The target was the heat shock protein HslJ from Aquisalimonas.

Target sequence: MRVRSTLVLAGVVLAGCATDPQPETVRPVSMDEPPEALVGDWRVVGAVDPQGQYLEPEAVPFSIEIASDGQVAGSAACNSWNAQVEHVDDDHLRFGAIGLTRAACQIQNADARAFEALFVTNLTRTMEWSRSSDTLVLHFQDGQEWELTAPD

Starting minibinder sequence: NPRRRANRFLKGNADVIRKMFKMRAKMKRALYTVKSLYLSGEISEEEFEERLEELREEYIEFAKKQGVSEEDARAQIEAMESVVFPGLENQ

The predicted pose of the binder on its target:
């Protein structure tokens, strides 16, 4: 058995309730303010599903429109959705509760039909994001990936 | 490791990213196939490692043709492997 030297923990101190409620001009951490690189109107143009299938759902609108104040809205085929940024940092993004209209969409394109379920069910998962030029890539923990572009 | 995490993200213009998405889909399917063969006992641990190395080289060669450095390409395939084989990463 190789030795697994795990270490160390630094002194976590802290008697739990030691907190003094006296604020020192604490500003709320802006967890709902996305970085400028994320702000924009993003449309899904490609995806890799959890099993490794490549989907091209661009014939049908799936969009994530992120405002600088952390409000989020978009299209999910014929439906509309909204949320707020619940958590964001340089690598991670998570939306809060999703509001979604519930019309029955008639989706003829097979990739877009398959992607509709993925889009709607995964919007509340924690995502990793990266941007290169006008392309945003979202990565999910199950290996799913979405390619989005800023249309204008 | 921040450097390793940054190197695993896709970079390039839209055409490069689209080509990389298609190759990554193929690679993930291949990695899941190798995982299934190993867990079912159809291939040995030695065959498993050999097939993984072949997939890594295939991805790295493709990514280099798209202008991705070998260092970044290796980080990218390693990140895919940690999604497919999370138990191996923790061992």
């Amino acid at each position: 058995m190789r030795v697994r030297s795990t270490l160390v923990l630094a002194g976590v101190v802290l008697a739990g309730c030691a907190t003094d409620p006296q604020p020192e001009t604490v500003r709320p951490v802006s967890m709902d303010e996305p970085p400028e690189a994320l702000v924009g109107d993003w449309r899904v143009v490609g995806a890799v599903d959890p099993q490794g299938q490549y989907l091209e759902p661009e014939a049908v609108p799936f969009s994530i429109e992120i405002a600088s104040d952390g409000q989020v809205a978009g299209s999910a085929a014929c439906n509309s959705w909204n949320a707020q940024v619940e958590h964001v940092d340089d690598d991670h993004l998570r939306f809060g509760a999703i509001g979604l209209t519930r019309a029955a969409c008639q989706i003829q394109n097979a990739d877009a039909r398959a992607f509709e379920a993925l889009f709607v069910t995964n919007l509340t998962r924690t995502m990793e994001w990266s941007r290169s030029s006008d392309t945003l890539v979202l990565h999910f923990q199950d290996g799913q990936e979405w390619e989005l572009t800023a249309p204008d | 490791n921040p450097r390793r995490r940054a190197n695993r993200f896709l970079k390039g213009n839209a055409d490069v990213i689209r080509k990389m998405f298609k190759m990554r889909a193929k690679m993930k399917r291949a990695l899941y196939t190798v995982k299934s063969l190993y867990l079912s006992g159809e291939i040995s641990e030695e065959e498993f490692e050999e097939r993984l190395e072949e997939l890594r080289e295939e991805y790295i060669e493709f990514a280099k043709k798209q202008g991705v450095s070998e260092e970044d390409a290796r980080a990218q395939i390693e990140a895919m492997e940690s999604v497919v084989f999370p138990g191996l990463e923790n061992q």

All structures and binding changes here were computed predictions, not laboratory measurements.

In the F21W+K22I design, the predicted interaction with the target was greatly weakened. In the binder's second helix, Phe21 had filled a patch including target Val48, Tyr54, Val137 and Trp146, while Lys22 lay against that tyrosine. The variant could not be placed reliably. Tryptophan may have been too bulky, though neither swap was tested alone.

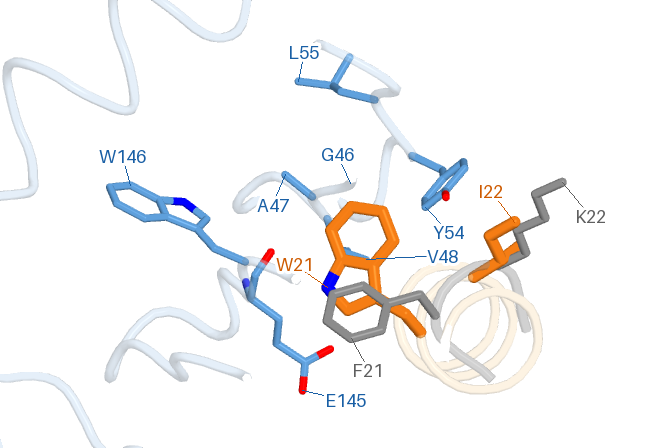
F21W+K22I overlaid on the earlier pose near target Val48, Tyr54 and Trp146, with old side chains gray, new ones orange and target residues blue. Each close-up shows one of several predicted models, with close polar atoms joined by dashes; the text follows the consensus of the predictions, so the two can differ.

For F9Y+R24A, the model expected binding to fall sharply. Binder Phe9 had rested on target Glu128, Ser130 and His139, and binder Arg24 had formed a salt bridge with target Glu145. No dependable pose remained. Alanine cannot make that bridge, and tyrosine's hydroxyl may have been hard to bury.

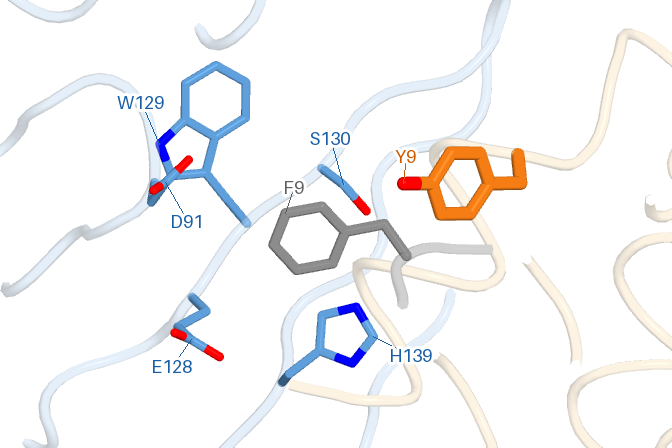
F9Y overlaid on the earlier pose near target Glu128, Ser130 and His139.

R8Y+K28R was predicted to render the binder far less potent at binding than the baseline, still the starting sequence. Binder Arg8 had paired with target Glu128, and binder Lys28 with target Glu145 and the Gly143 backbone. The new placement was uncertain, and either the lost charge or the larger arginine could have contributed.

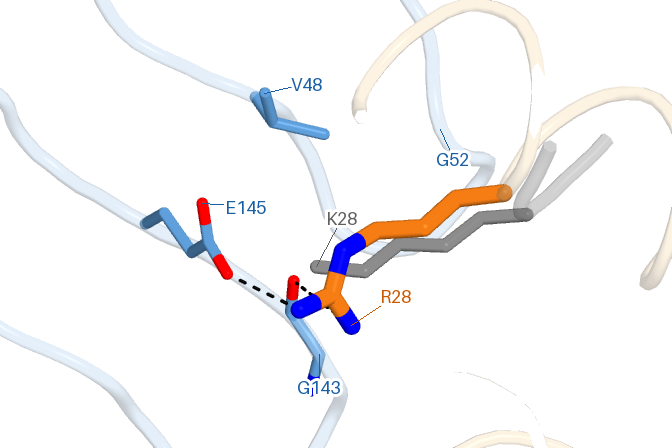
K28R beside target Val48, Gly52, Gly143 and Glu145.

When K26G was assessed, the binder fell far short of the baseline in predicted binding. Binder position 26 only grazed target Gly52 with either residue, but glycine may have loosened the second helix. Elsewhere, binder Arg4 and Asn7 replaced Arg5 and Arg8 as partners of target Asp91 and Glu128, and binder Gly12 lost its backbone hydrogen bond to target Ser132.

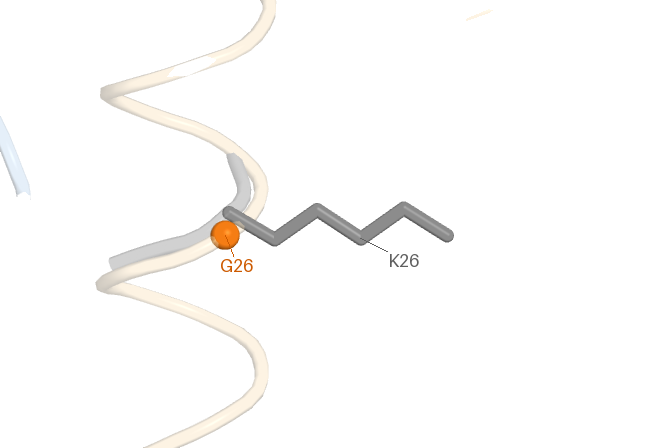
K26G, with no target residue near enough to draw.

Model output for F9Y+G12H showed severely impaired binding. Both swaps lay in the binder loop that had met target Ser130, Ser132 and His139, and no trustworthy pose emerged. Histidine may have disfavored a backbone shape open to glycine, although the tyrosine could equally have been responsible.

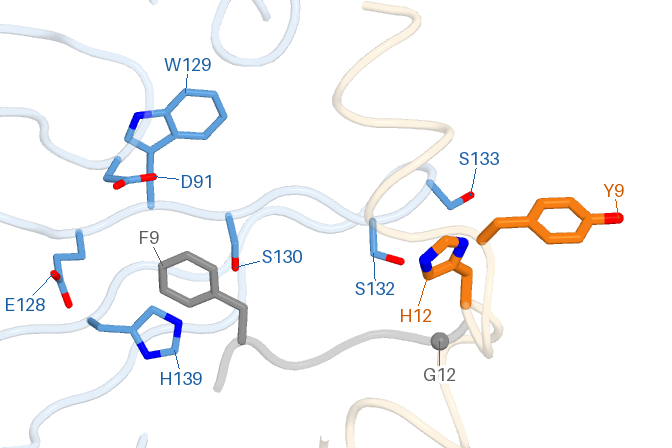
F9Y+G12H overlaid on the earlier pose near target Ser130, Ser132 and His139.

With G12P+R29M, predicted binding suffered heavily. Binder Gly12 had hydrogen-bonded to target Ser132, and binder Arg29 to the backbone of target Gly52. Proline restricts the backbone and lacks an amide hydrogen, while methionine's side chain cannot donate a hydrogen bond. Either might explain why the complex was left unresolved.

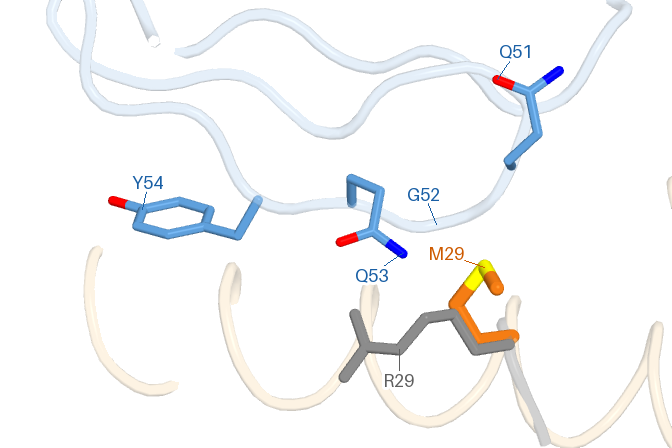
R29M overlaid on the earlier pose near target Gln51, Gly52 and Tyr54.

In the R8D+F9E design, the modelled interaction was much weaker. Two acidic residues replaced the binder's salt bridge and aromatic contact with target Glu128. Repulsion from that glutamate and nearby target Asp91 was a plausible cause, but there was no reliable pose to check.

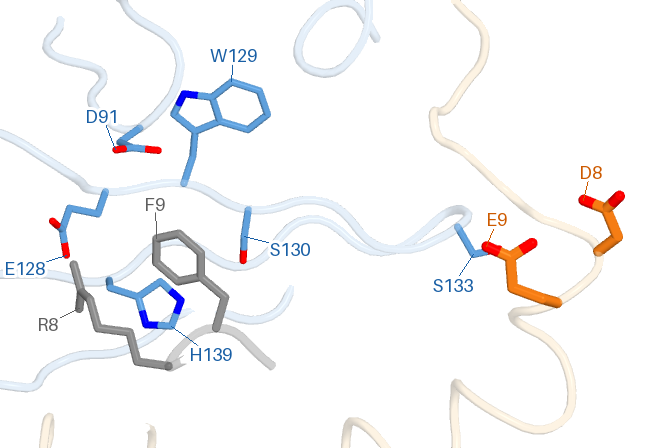
R8D+F9E overlaid on the earlier pose near target Asp91, Glu128 and His139.

For L10V+K28I, the model expected binding to rise, and both swaps entered the baseline. Binder position 28 gave up its polar bonds to target Gly143 and Glu145, and the isoleucine settled against target Gly52, where the lack of a side chain may have left room for nonpolar packing. Binder position 10 moved its faint contact from target Ser130 to Ser132. Binder Arg4 and Asn7 took over from Arg5 and Arg8 as they had with K26G, but this time Gly12 kept its hydrogen bond. The gain could not be assigned to either swap.

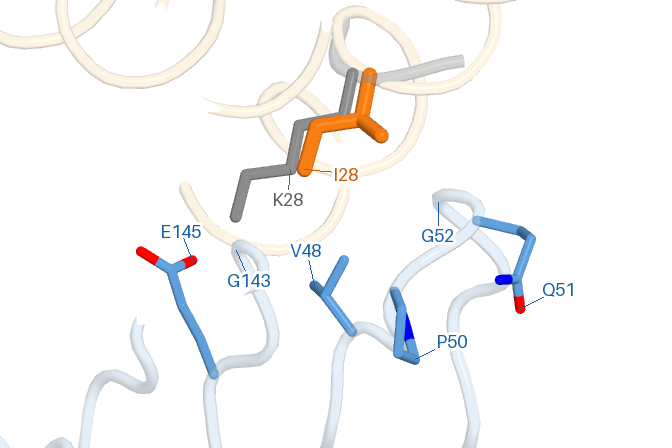
K28I beside target Gln51, Gly52, Gly143 and Glu145.

A25Y was predicted to make the binder much less potent at binding than the new baseline. Binder Ala25 had sat closely against target Val48, Gly52 and Tyr54. The variant had no convincing placement, probably because an aromatic ring could not fit where a methyl group had been.

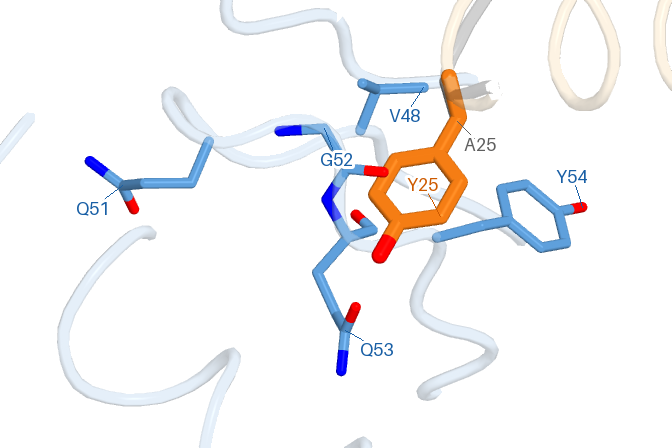
A25Y overlaid on the earlier pose near target Val48, Gly52 and Tyr54.

On assessment, V83I underperformed the baseline in computed binding. This residue in the binder's fourth helix touched target Asp142 and Gly143 before and after, and binder Arg24 gained packing against target Glu145. The contacts did not explain the decline.

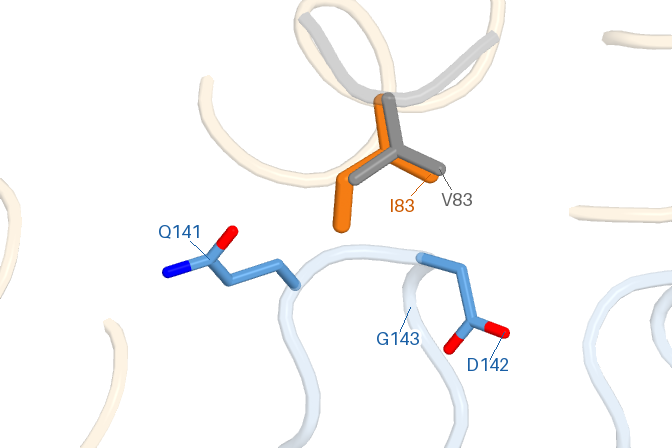
V83I beside target Gln141, Asp142 and Gly143.

Model output for R8M+A25M indicated badly impaired binding. Binder Arg8 no longer had a stable target contact in the baseline, whereas Ala25 faced target Val48, Gly52 and Tyr54. No clear pose formed. Crowding at position 25 would have matched the A25Y result, though methionine there was not tested alone.

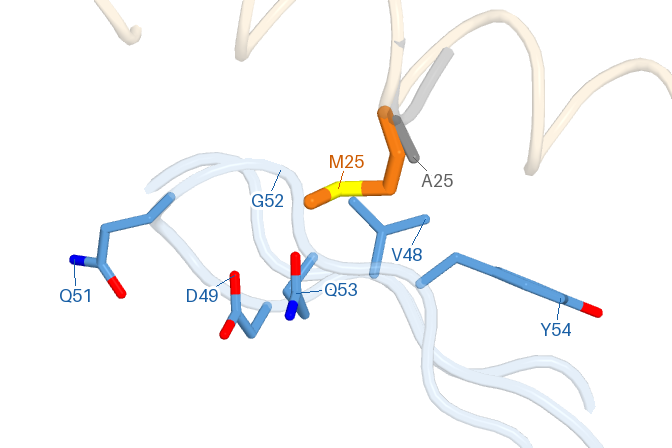
A25M overlaid on the earlier pose near target Val48, Gly52 and Tyr54.

As for Y32R+V83I, predicted binding suffered greatly. Binder Tyr32 had only brushed target Pro50 and Gln51, while binder Val83 had met target Asp142 and Gly143. The variant could not be positioned with confidence. Since V83I alone had cost less, the arginine probably added to the loss.

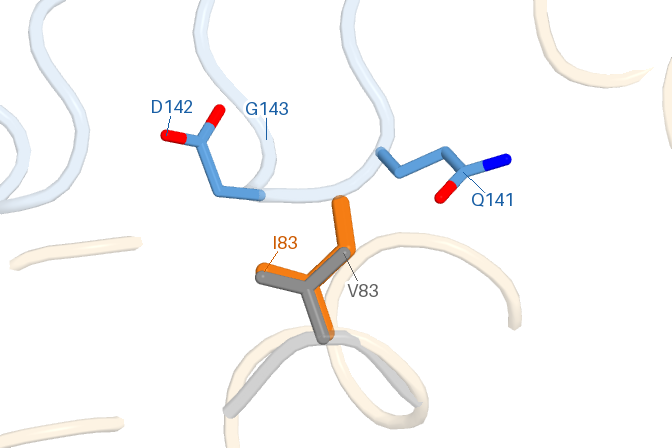
V83I overlaid on the earlier pose near target Gln141, Asp142 and Gly143.

In the F21L design, the predicted interaction was strengthened, and the swap joined the baseline. Binder Leu21 kept contact with target Glu145 and Glu147 but shed the ring's contacts with Val48, Tyr54, Val137 and Trp146. Binder Lys22 gained a salt bridge to target Glu56, while binder Ala25 lost touch with target Tyr54. The smaller hydrophobic side chain may have let the helix seat more comfortably despite covering less surface.

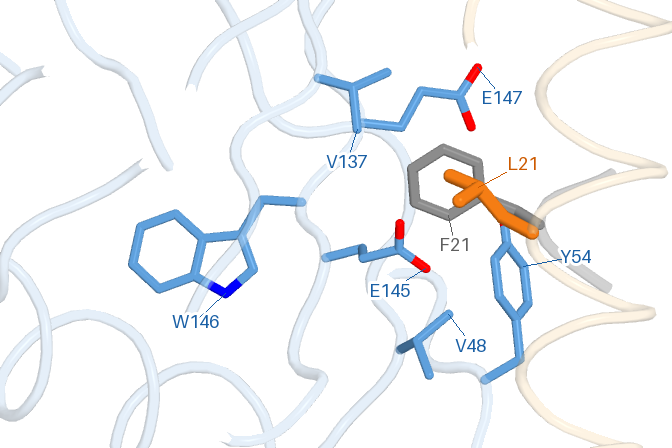
F21L beside target Val48, Tyr54, Val137, Glu145 and Glu147.

For K11Y, the model expected binding to hold about level, and the baseline stayed. Lysine and tyrosine alike only skimmed target Ser132 from the binder's loop, suggesting that this side chain contributed little.

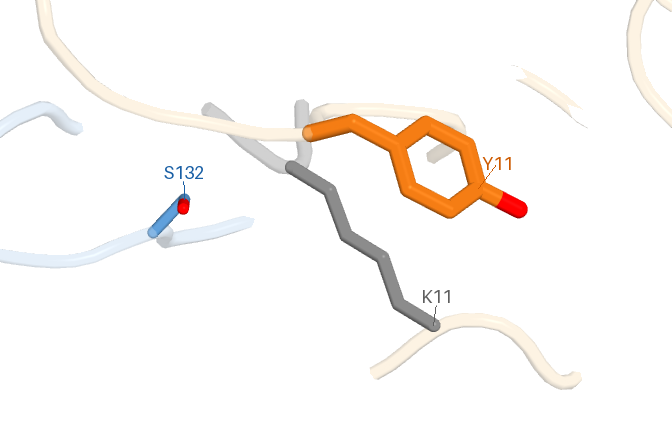
K11Y beside target Ser132.

K11Y+V16T was predicted to leave the binder about as potent at binding as the baseline, and neither swap was kept. Binder Tyr11 again lay at the edge of target Ser132, and binder position 16 made no lasting target contact as valine or threonine. Binder Arg4 lost its packing against target Asp91 at no evident cost.

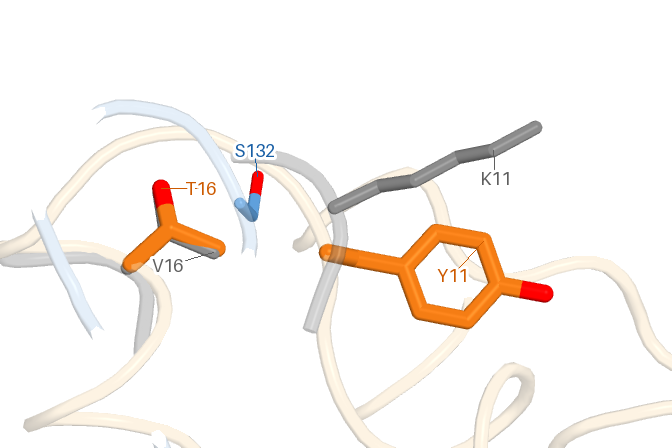
K11Y+V16T with target Ser132.

When S36D+F85L was assessed, the binder outperformed the baseline in predicted binding, and both swaps were kept. Neither position, in the binder's second and fourth helices respectively, held a stable target contact before or after. Elsewhere, binder Asn7 gained a hydrogen bond to target His139, and binder Phe9 reached target Glu145. An adjustment within the binder's fold was a possible cause, but the two swaps were not separated.

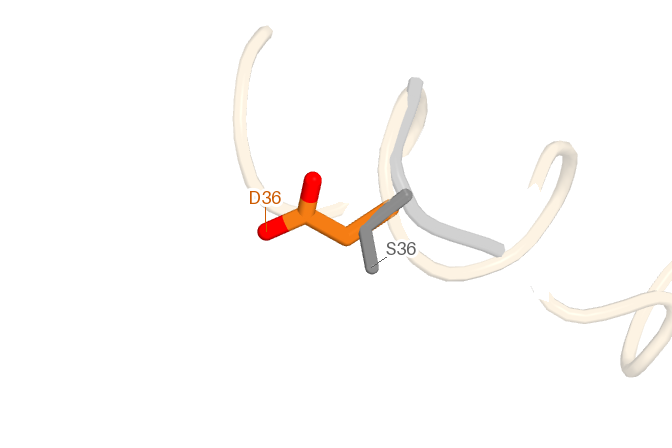
S36D, with no target residue near enough to draw.

The best design carried L10V+F21L+K28I+S36D+F85L. Its interface was modelled with confidence, and its predicted binding was far better than at the start.

Final sequence: NPRRRANRFVKGNADVIRKMLKMRAKMIRALYTVKDLYLSGEISEEEFEERLEELREEYIEFAKKQGVSEEDARAQIEAMESVVLPGLENQ

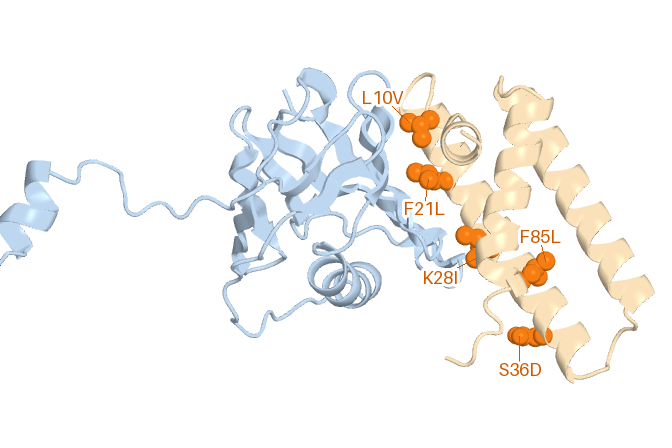
The final complex, with the target pale blue, the binder pale orange and side chains that differ from the start as orange spheres.

The predictions favored a binder whose second helix presented compact nonpolar side chains. In the final model, binder Leu21 lay against target Val48, Glu145 and Glu147, binder Ala25 against target Val48 and Gly52, and binder Ile28, which arrived together with Val10, against target Gln51 and Gly52. Arginines flanked this patch, with binder Arg24 pairing with target Glu145 and binder Arg29 bonding to the backbone of target Gly52. Binder Val83 covered target Asp142 and Gly143.

Toward the binder's amino terminus, the favored design offered basic and polar groups, Arg3, Arg4 and Asn7, to the target's Asp91, Glu128 and His139. Its loop kept Phe9 against target His139 and Gly12 bonded to target Ser132. The predictions disfavored bulk at binder position 25, glycine at 26 and isoleucine at 83. On the weaker evidence of paired swaps, they also argued against tryptophan at 21, arginine at 32, acidic residues at 8 and 9, and replacing Phe9, Gly12, Arg24 or Arg29.